# Fitting an antibody to the strands of a DUF2158 protein

An isoleucine, ringed by antibody loops, is the landmark of this site on the target, a bacterial DUF2158 domain-containing protein. The binder is an antibody Fv, and each chain is numbered sequentially. All structures and binding changes here are computational predictions, not observations.

Target sequence: MAEIKVGDRVMLKSGGPVMTVNEINDNDVSCQWFEGSNIKGATFVKEVLKKYSSTVSGSGYSNFS

Starting design: VH: QVQLVQSGAEVKKPGSSVKVSCKASGGSLSNYGLSWVRQAPGQGLEWMGWIVKILGYENYAQKFQGRVIITADESSNTAYMELNSLKSEDTAVYYCAKPRLEYTTPNSFTSTQLLAIWGQGTMVTVSS VL: DIVLTQTPLSLPVSLGDQASISCRSSQSLLDSDGNTRLHWYLQKPGQSPKLLIYKVSNRFSGVPDRFSGSGSGTDFTLKISRVEAEDLGVYFCSQSLSLDALTFGAGTKLELK

Co-folded model of the target and the binder:
Amino acid sequence: MAEIKVGDRVMLKSGGPVMTVNEINDNDVSCQWFEGSNIKGATFVKEVLKKYSSTVSGSGYSNFS
Amino acid sequence: QVQLVQSGAEVKKPGSSVKVSCKASGGSLSNYGLSWVRQAPGQGLEWMGWIVKILGYENYAQKFQGRVIITADESSNTAYMELNSLKSEDTAVYYCAKPRLEYTTPNSFTSTQLLAIWGQGTMVTVSS
Amino acid sequence: DIVLTQTPLSLPVSLGDQASISCRSSQSLLDSDGNTRLHWYLQKPGQSPKLLIYKVSNRFSGVPDRFSGSGSGTDFTLKISRVEAEDLGVYFCSQSLSLDALTFGAGTKLELK
């Protein structure tokens, strides 16, 4: 698994918005993001997150595991 | 409780710049948004702009575009508002203010421009 | 920008009076999440503004129940059932529907006759 750090861009493995990590406490990862003009935040267990990587390949959704 | 403490009063000449600081205790200053609001003597409140440092976002009211720079230093938990090319009409008290988080569950929130926590204000006087 | 028009600009009262302050918005403040983003602040002389009422009718922590807010869409009212000396100052309405264009009403000064 890629190491998640504060400031990283992440998303849920199941999909959803790209989020920024603002705090990590053991296995709890606090994230925030924009939804329209609102700032949303939530805390997730580390195992449900993956690092976000923007790709320009024709199969851009396949690179995360 | 989060408290916001601002730098002291300043007297400036027209054409110069001022940089006001806003230091937070008891929480992260820039992660959930920080606004700057000013009030000319005997006048109402005027929003200048805000920063959300961890999201890499800042934006300014149209009136101040090009003259105001809002920054934050996470290591010192201090935000700054710099206003350039000062004019006499920039004489005002400058406030930093922080939004309240609206928790929808214990683990999730929305942050809006509901300015719940205010600094004490910094008087900036611009005179020749 | 969303314009907020407050009336009256000055409201002289005696202690114990009811007081009513109006705020009218140039457009609806109803957000897509069903919240109406209209708030009230009180600024006492020589002090910073303090949040009083948020989202039309919700009293902020420590605000006495003699303060009440109401309204919808574009028309909003702040009421004080029995004015006390500590209530004197300038009342501002504010909208947070536009995060990048937050605006305030011009203020209503609540003062003794």

At the start, heavy-chain CDR-H3 pairs backbone to backbone with a target strand at I39, G41 and T43. CDR-H2 covers target Q32, W33, F34 and I39, while CDR-H1 hydrogen-bonds to target N22 and Q32. Each round makes one change to the parent, the best design so far.

## The paired strand and its surroundings

Q: What would you expect from heavy-chain N107T, in CDR-H3?

A: Expect roughly unchanged binding. Both residues hold target T43 through a backbone hydrogen bond, which probably makes the side chain secondary. Small shifts elsewhere, including a new bond from light-chain D31 to target S37, bring no net benefit, and the parent stays.

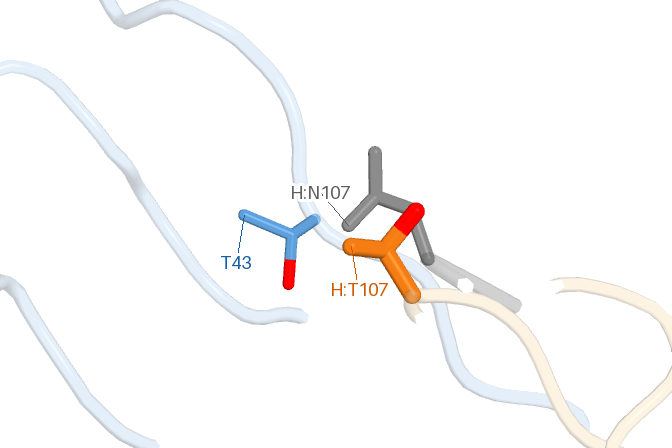
Heavy-chain N107T beside target T43, with the old side chain gray, the new one orange and the target blue. These views use one predicted model apiece and draw its polar contacts as dashes; some don't hold up in repeat predictions, and the text doesn't count them.

Q: Weaker or stronger: the binder with heavy-chain W50V, in CDR-H2?

A: Neither, by prediction. Tryptophan rests against target I39, whereas the smaller valine makes no lasting contact with the target. Other heavy-chain residues also cover that isoleucine, which may make the ring dispensable. The change is not kept.

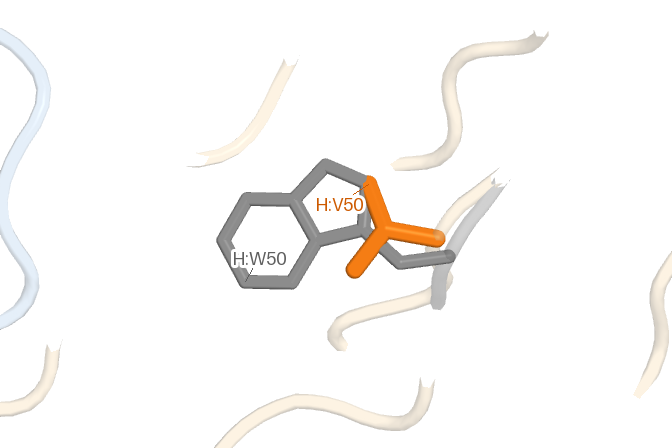
Heavy-chain W50V, with the old binder laid onto the new pose and no target residue near enough to draw.

Q: How does heavy-chain F109I, in CDR-H3, affect the bound state?

A: Its modelled stability is essentially unaltered. Like phenylalanine, isoleucine lies against target G41 and bonds to its backbone, so one hydrophobic side chain seems able to replace the other. Heavy-chain Y32 gains packing on the target strand while heavy-chain S108 and S111 lose theirs. The parent stays.

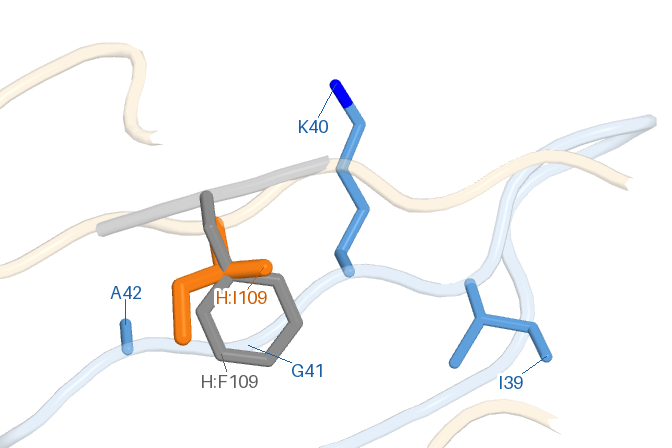
Heavy-chain F109I with target I39, K40, G41 and A42.

## The polar rim

Q: Is heavy-chain Y32F, in CDR-H1, better, worse or the same as the parent for binding?

A: About the same, as computed. Removing the hydroxyl removes the hydrogen bond to target N22, and the ring finds no steady partner. New contacts elsewhere, such as a bond from light-chain R37 to target N38, may compensate. Tyrosine is retained.

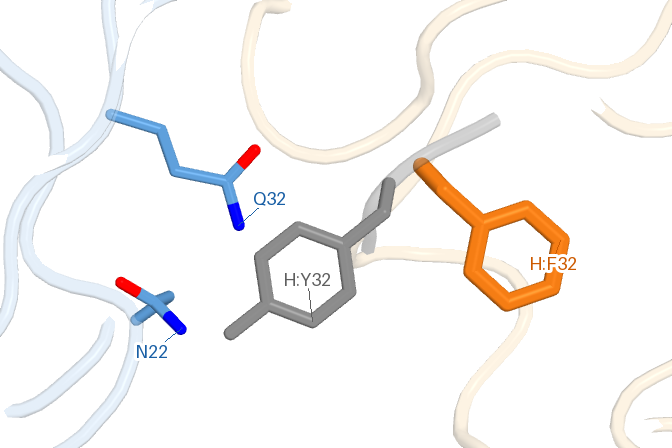
Heavy-chain Y32F with target N22 and Q32.

Q: True or false: light-chain L99T, in CDR-L3, weakens binding.

A: False; predicted binding barely shifts. Leucine only grazes target S37 and N38, while threonine's hydroxyl bonds to the backbone of that serine. A peripheral hydrogen bond may do little more than replace one with water. The change is set aside.

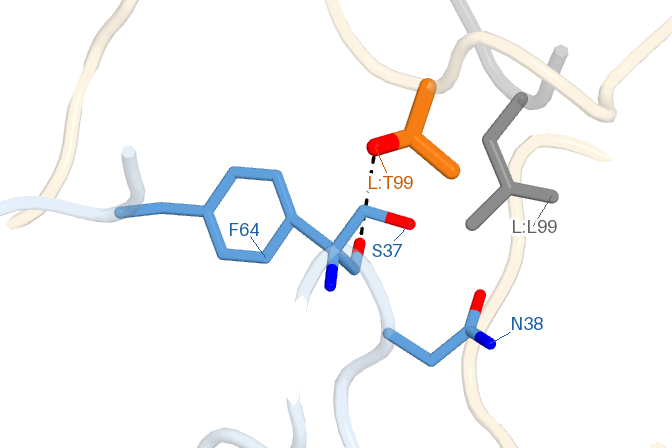
Light-chain L99T with target S37, N38 and F64.

Q: Would heavy-chain I54T, in CDR-H2, make a stronger or a weaker candidate?

A: Neither; it seems equivalent in the model. Isoleucine leans on target N22, and threonine also touches target T20 and Q32. A small polar residue suits these polar neighbours, but wider contact brings no clear advantage, and the parent stays.

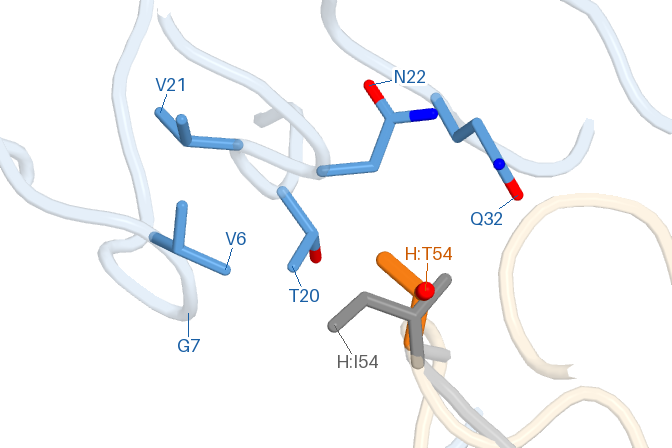
Heavy-chain I54T among target residues including T20, N22 and Q32.

Q: What would you expect if heavy-chain N31T were made in CDR-H1?

A: Expect much the same binding. Asparagine's backbone bonds to target Q32, something threonine could also do in principle. Its placement is uncertain, however, so the contacts cannot explain the result. Asparagine remains.

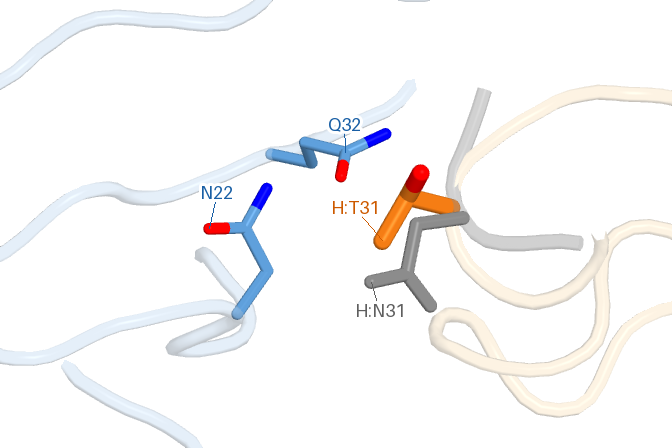
Heavy-chain N31T with target N22 and Q32.

Q: Weaker or stronger: the binder with heavy-chain T110Y, in CDR-H3?

A: Neither, the prediction says. Threonine sits against target N38 and K40 and hydrogen-bonds to the lysine. The larger tyrosine cannot be placed reliably, leaving it unclear why it is tolerated. The parent stays.

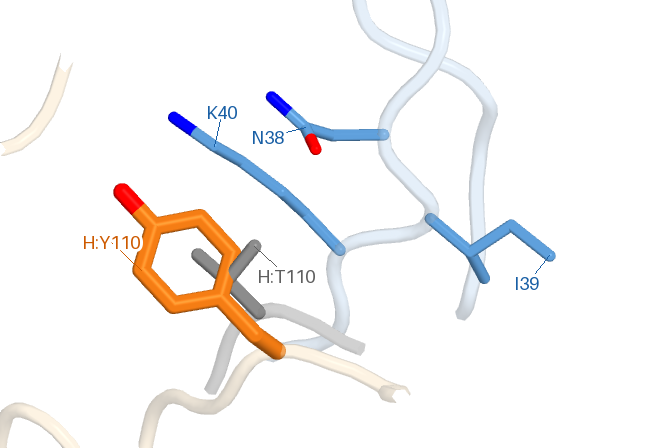
Heavy-chain T110Y with target N38, I39 and K40.

Q: How would you characterise the impact of heavy-chain Y32H on the bound state?

A: Its computed stability hardly moves. Histidine gives up tyrosine's bond to target N22 and only brushes target Q32 and I39, while heavy-chain W50 and V52 gain contact with target F34. Together with the phenylalanine round, this suggests that the bond is dispensable. The starting design is still the parent.

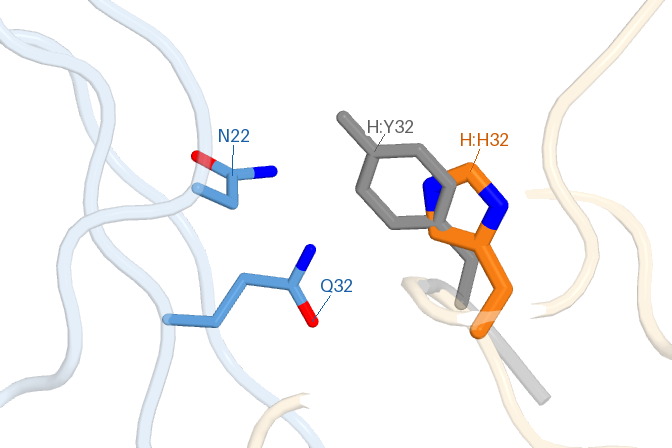
Heavy-chain Y32H with target N22 and Q32.

## Around target F34 and I39

Q: Is heavy-chain L55M, in CDR-H2, better, worse or the same for binding?

A: Better, by prediction, and it becomes the parent. Leucine touches target Q32, W33, F34 and I39; methionine keeps all but the isoleucine. Its flexible, unbranched chain may settle more comfortably on this largely hydrophobic patch, though the contacts alone do not explain the gain.

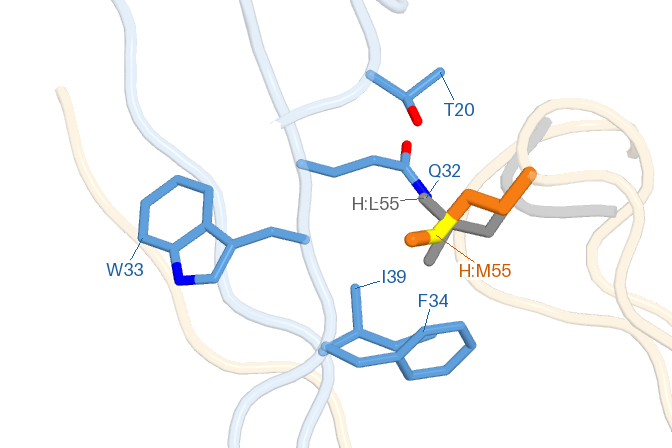
Heavy-chain L55M with target T20, Q32, W33, F34 and I39.

Q: True or false: heavy-chain T110W, in CDR-H3, weakens binding.

A: True, predicted binding weakens, and the change is dropped. Threonine offers packing against target N38 and K40 and a bond to the latter, while tryptophan has no dependable placement. Tyrosine was tolerated on the earlier parent, so losing threonine is unlikely to be the whole cause. The bulkier double ring may be harder to accommodate.

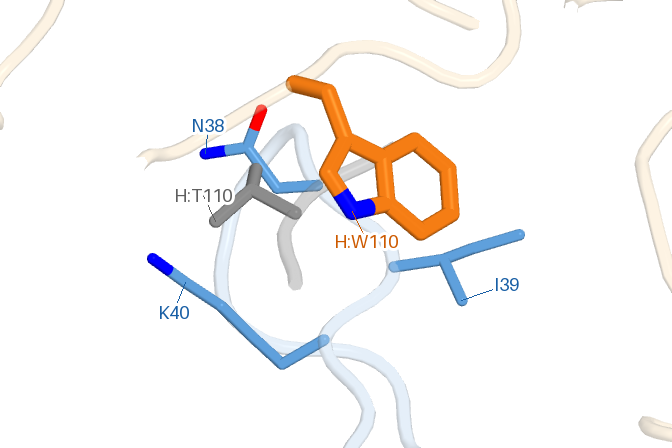
Heavy-chain T110W laid onto the earlier design's pose, with target N38, I39 and K40.

Q: Would heavy-chain S111I, in CDR-H3, make a stronger or a weaker candidate?

A: Stronger, it seems from the model. Both residues touch target I39 and bond to its backbone, but isoleucine offers a larger nonpolar surface, plausibly a better match for another isoleucine. Heavy-chain M55 now reaches target I39 as heavy-chain V52 lets go, and light-chain L99 loses contact with target S37. The change joins heavy-chain L55M in the parent.

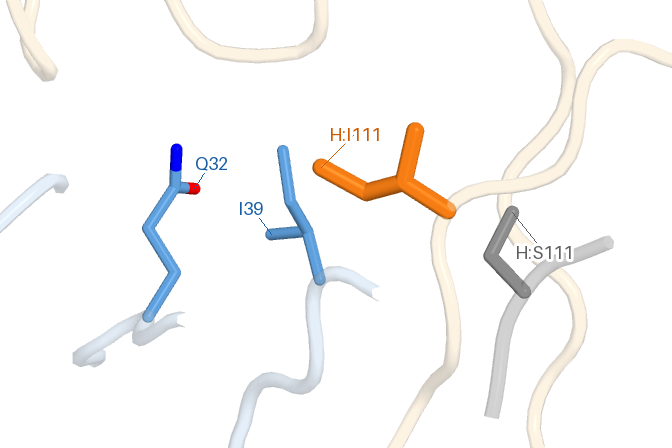
Heavy-chain S111I with target Q32 and I39.

## The flanks of the site

Q: What would you expect from heavy-chain N107T on this parent?

A: Expect roughly unchanged binding again. Threonine preserves the backbone bond to target T43 and now also rests against that residue. The extra touch makes no clear difference, consistent with a position that works mainly through its backbone. Asparagine stays.

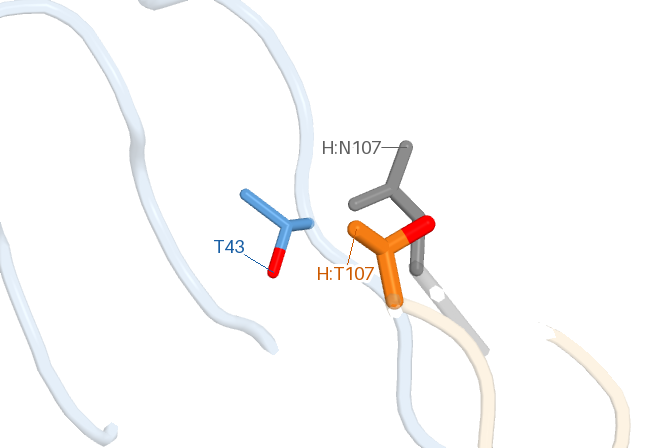
Heavy-chain N107T beside target T43.

Q: Weaker or stronger: the binder with heavy-chain Y57S, in CDR-H2?

A: Neither, as modelled. Tyrosine spans target F34, S62 and N63, whereas serine reaches only the phenylalanine. Heavy-chain V52 returns to target I39, and light-chain D31 and L99 bond to target N38 and S37 respectively, perhaps offsetting the lost ring. The change is not carried forward.

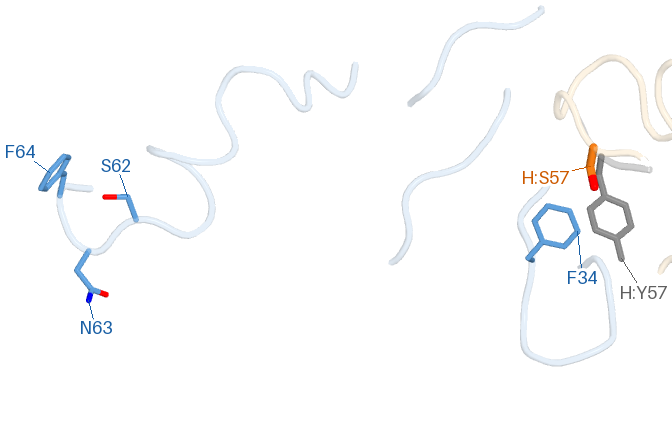
Heavy-chain Y57S with target F34, S62, N63 and F64.

## The surface over target G41

Q: How does heavy-chain F109H, in CDR-H3, affect the bound state?

A: It is predicted to be greatly destabilised. Histidine keeps phenylalanine's packing and backbone bond at target G41 and even adds a hydrogen bond to target Q32, so lost contacts are not the explanation. Since isoleucine was tolerated, this spot probably needs nonpolar cover, and burying a small polar ring may cost more than its bond repays. The parent stays.

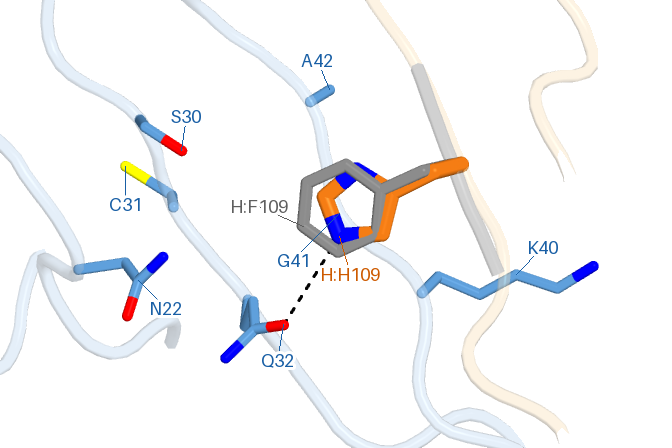
Heavy-chain F109H among target residues including S30, Q32, G41 and A42.

Q: Is heavy-chain F109W better, worse or the same as the parent for binding?

A: Better, by prediction, and it is kept. Tryptophan retains the contacts with target G41, spreads onto target S30, Q32 and A42, and hydrogen-bonds to the glutamine. Heavy-chain Y32 shifts its packing from target N22 to Q32. Histidine also bonds to that glutamine, so the likelier advantage is a broad nonpolar ring filling the space over glycine, which has no side chain.

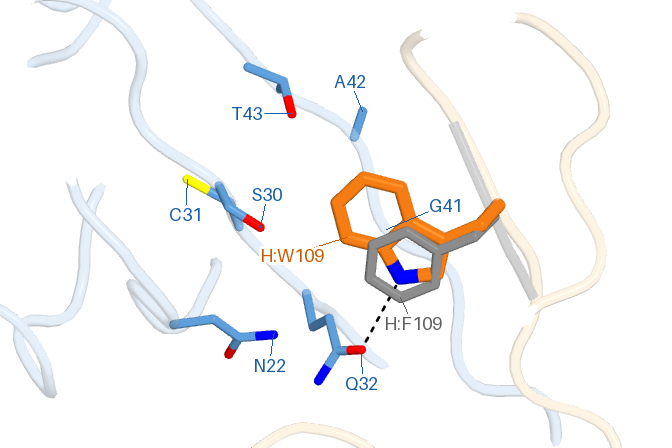
Heavy-chain F109W among target residues including S30, Q32, G41 and A42.

## The whole interface

The best design carries heavy-chain L55M, S111I and F109W. It is predicted to bind far better than the start, with moderate confidence in the modelled interface.

Final design: VH: QVQLVQSGAEVKKPGSSVKVSCKASGGSLSNYGLSWVRQAPGQGLEWMGWIVKIMGYENYAQKFQGRVIITADESSNTAYMELNSLKSEDTAVYYCAKPRLEYTTPNSWTITQLLAIWGQGTMVTVSS VL: DIVLTQTPLSLPVSLGDQASISCRSSQSLLDSDGNTRLHWYLQKPGQSPKLLIYKVSNRFSGVPDRFSGSGSGTDFTLKISRVEAEDLGVYFCSQSLSLDALTFGAGTKLELK

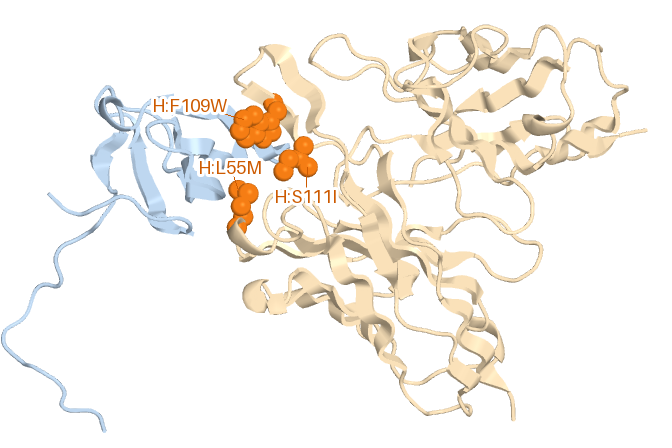
The final complex, with the target pale blue, the binder pale orange and the side chains that differ from the start as orange spheres.

The predictions favor a binder that pairs heavy-chain positions 107, 109 and 111 with the backbone of target T43, G41 and I39, then adds well-fitted hydrophobic side chains. On the heavy chain, that means tryptophan at 109 over target G41, isoleucine at 111 against target I39, and methionine at 55 across target Q32, W33 and F34.

They disfavor histidine at heavy-chain 109 and tryptophan at heavy-chain 110, where a small threonine already bonds to target K40. The changes tried at heavy-chain 31, 32, 50, 54, 57 and 107 and light-chain 99 make little predicted difference. An added hydrogen bond alone is a poor reason to expect tighter binding to this target.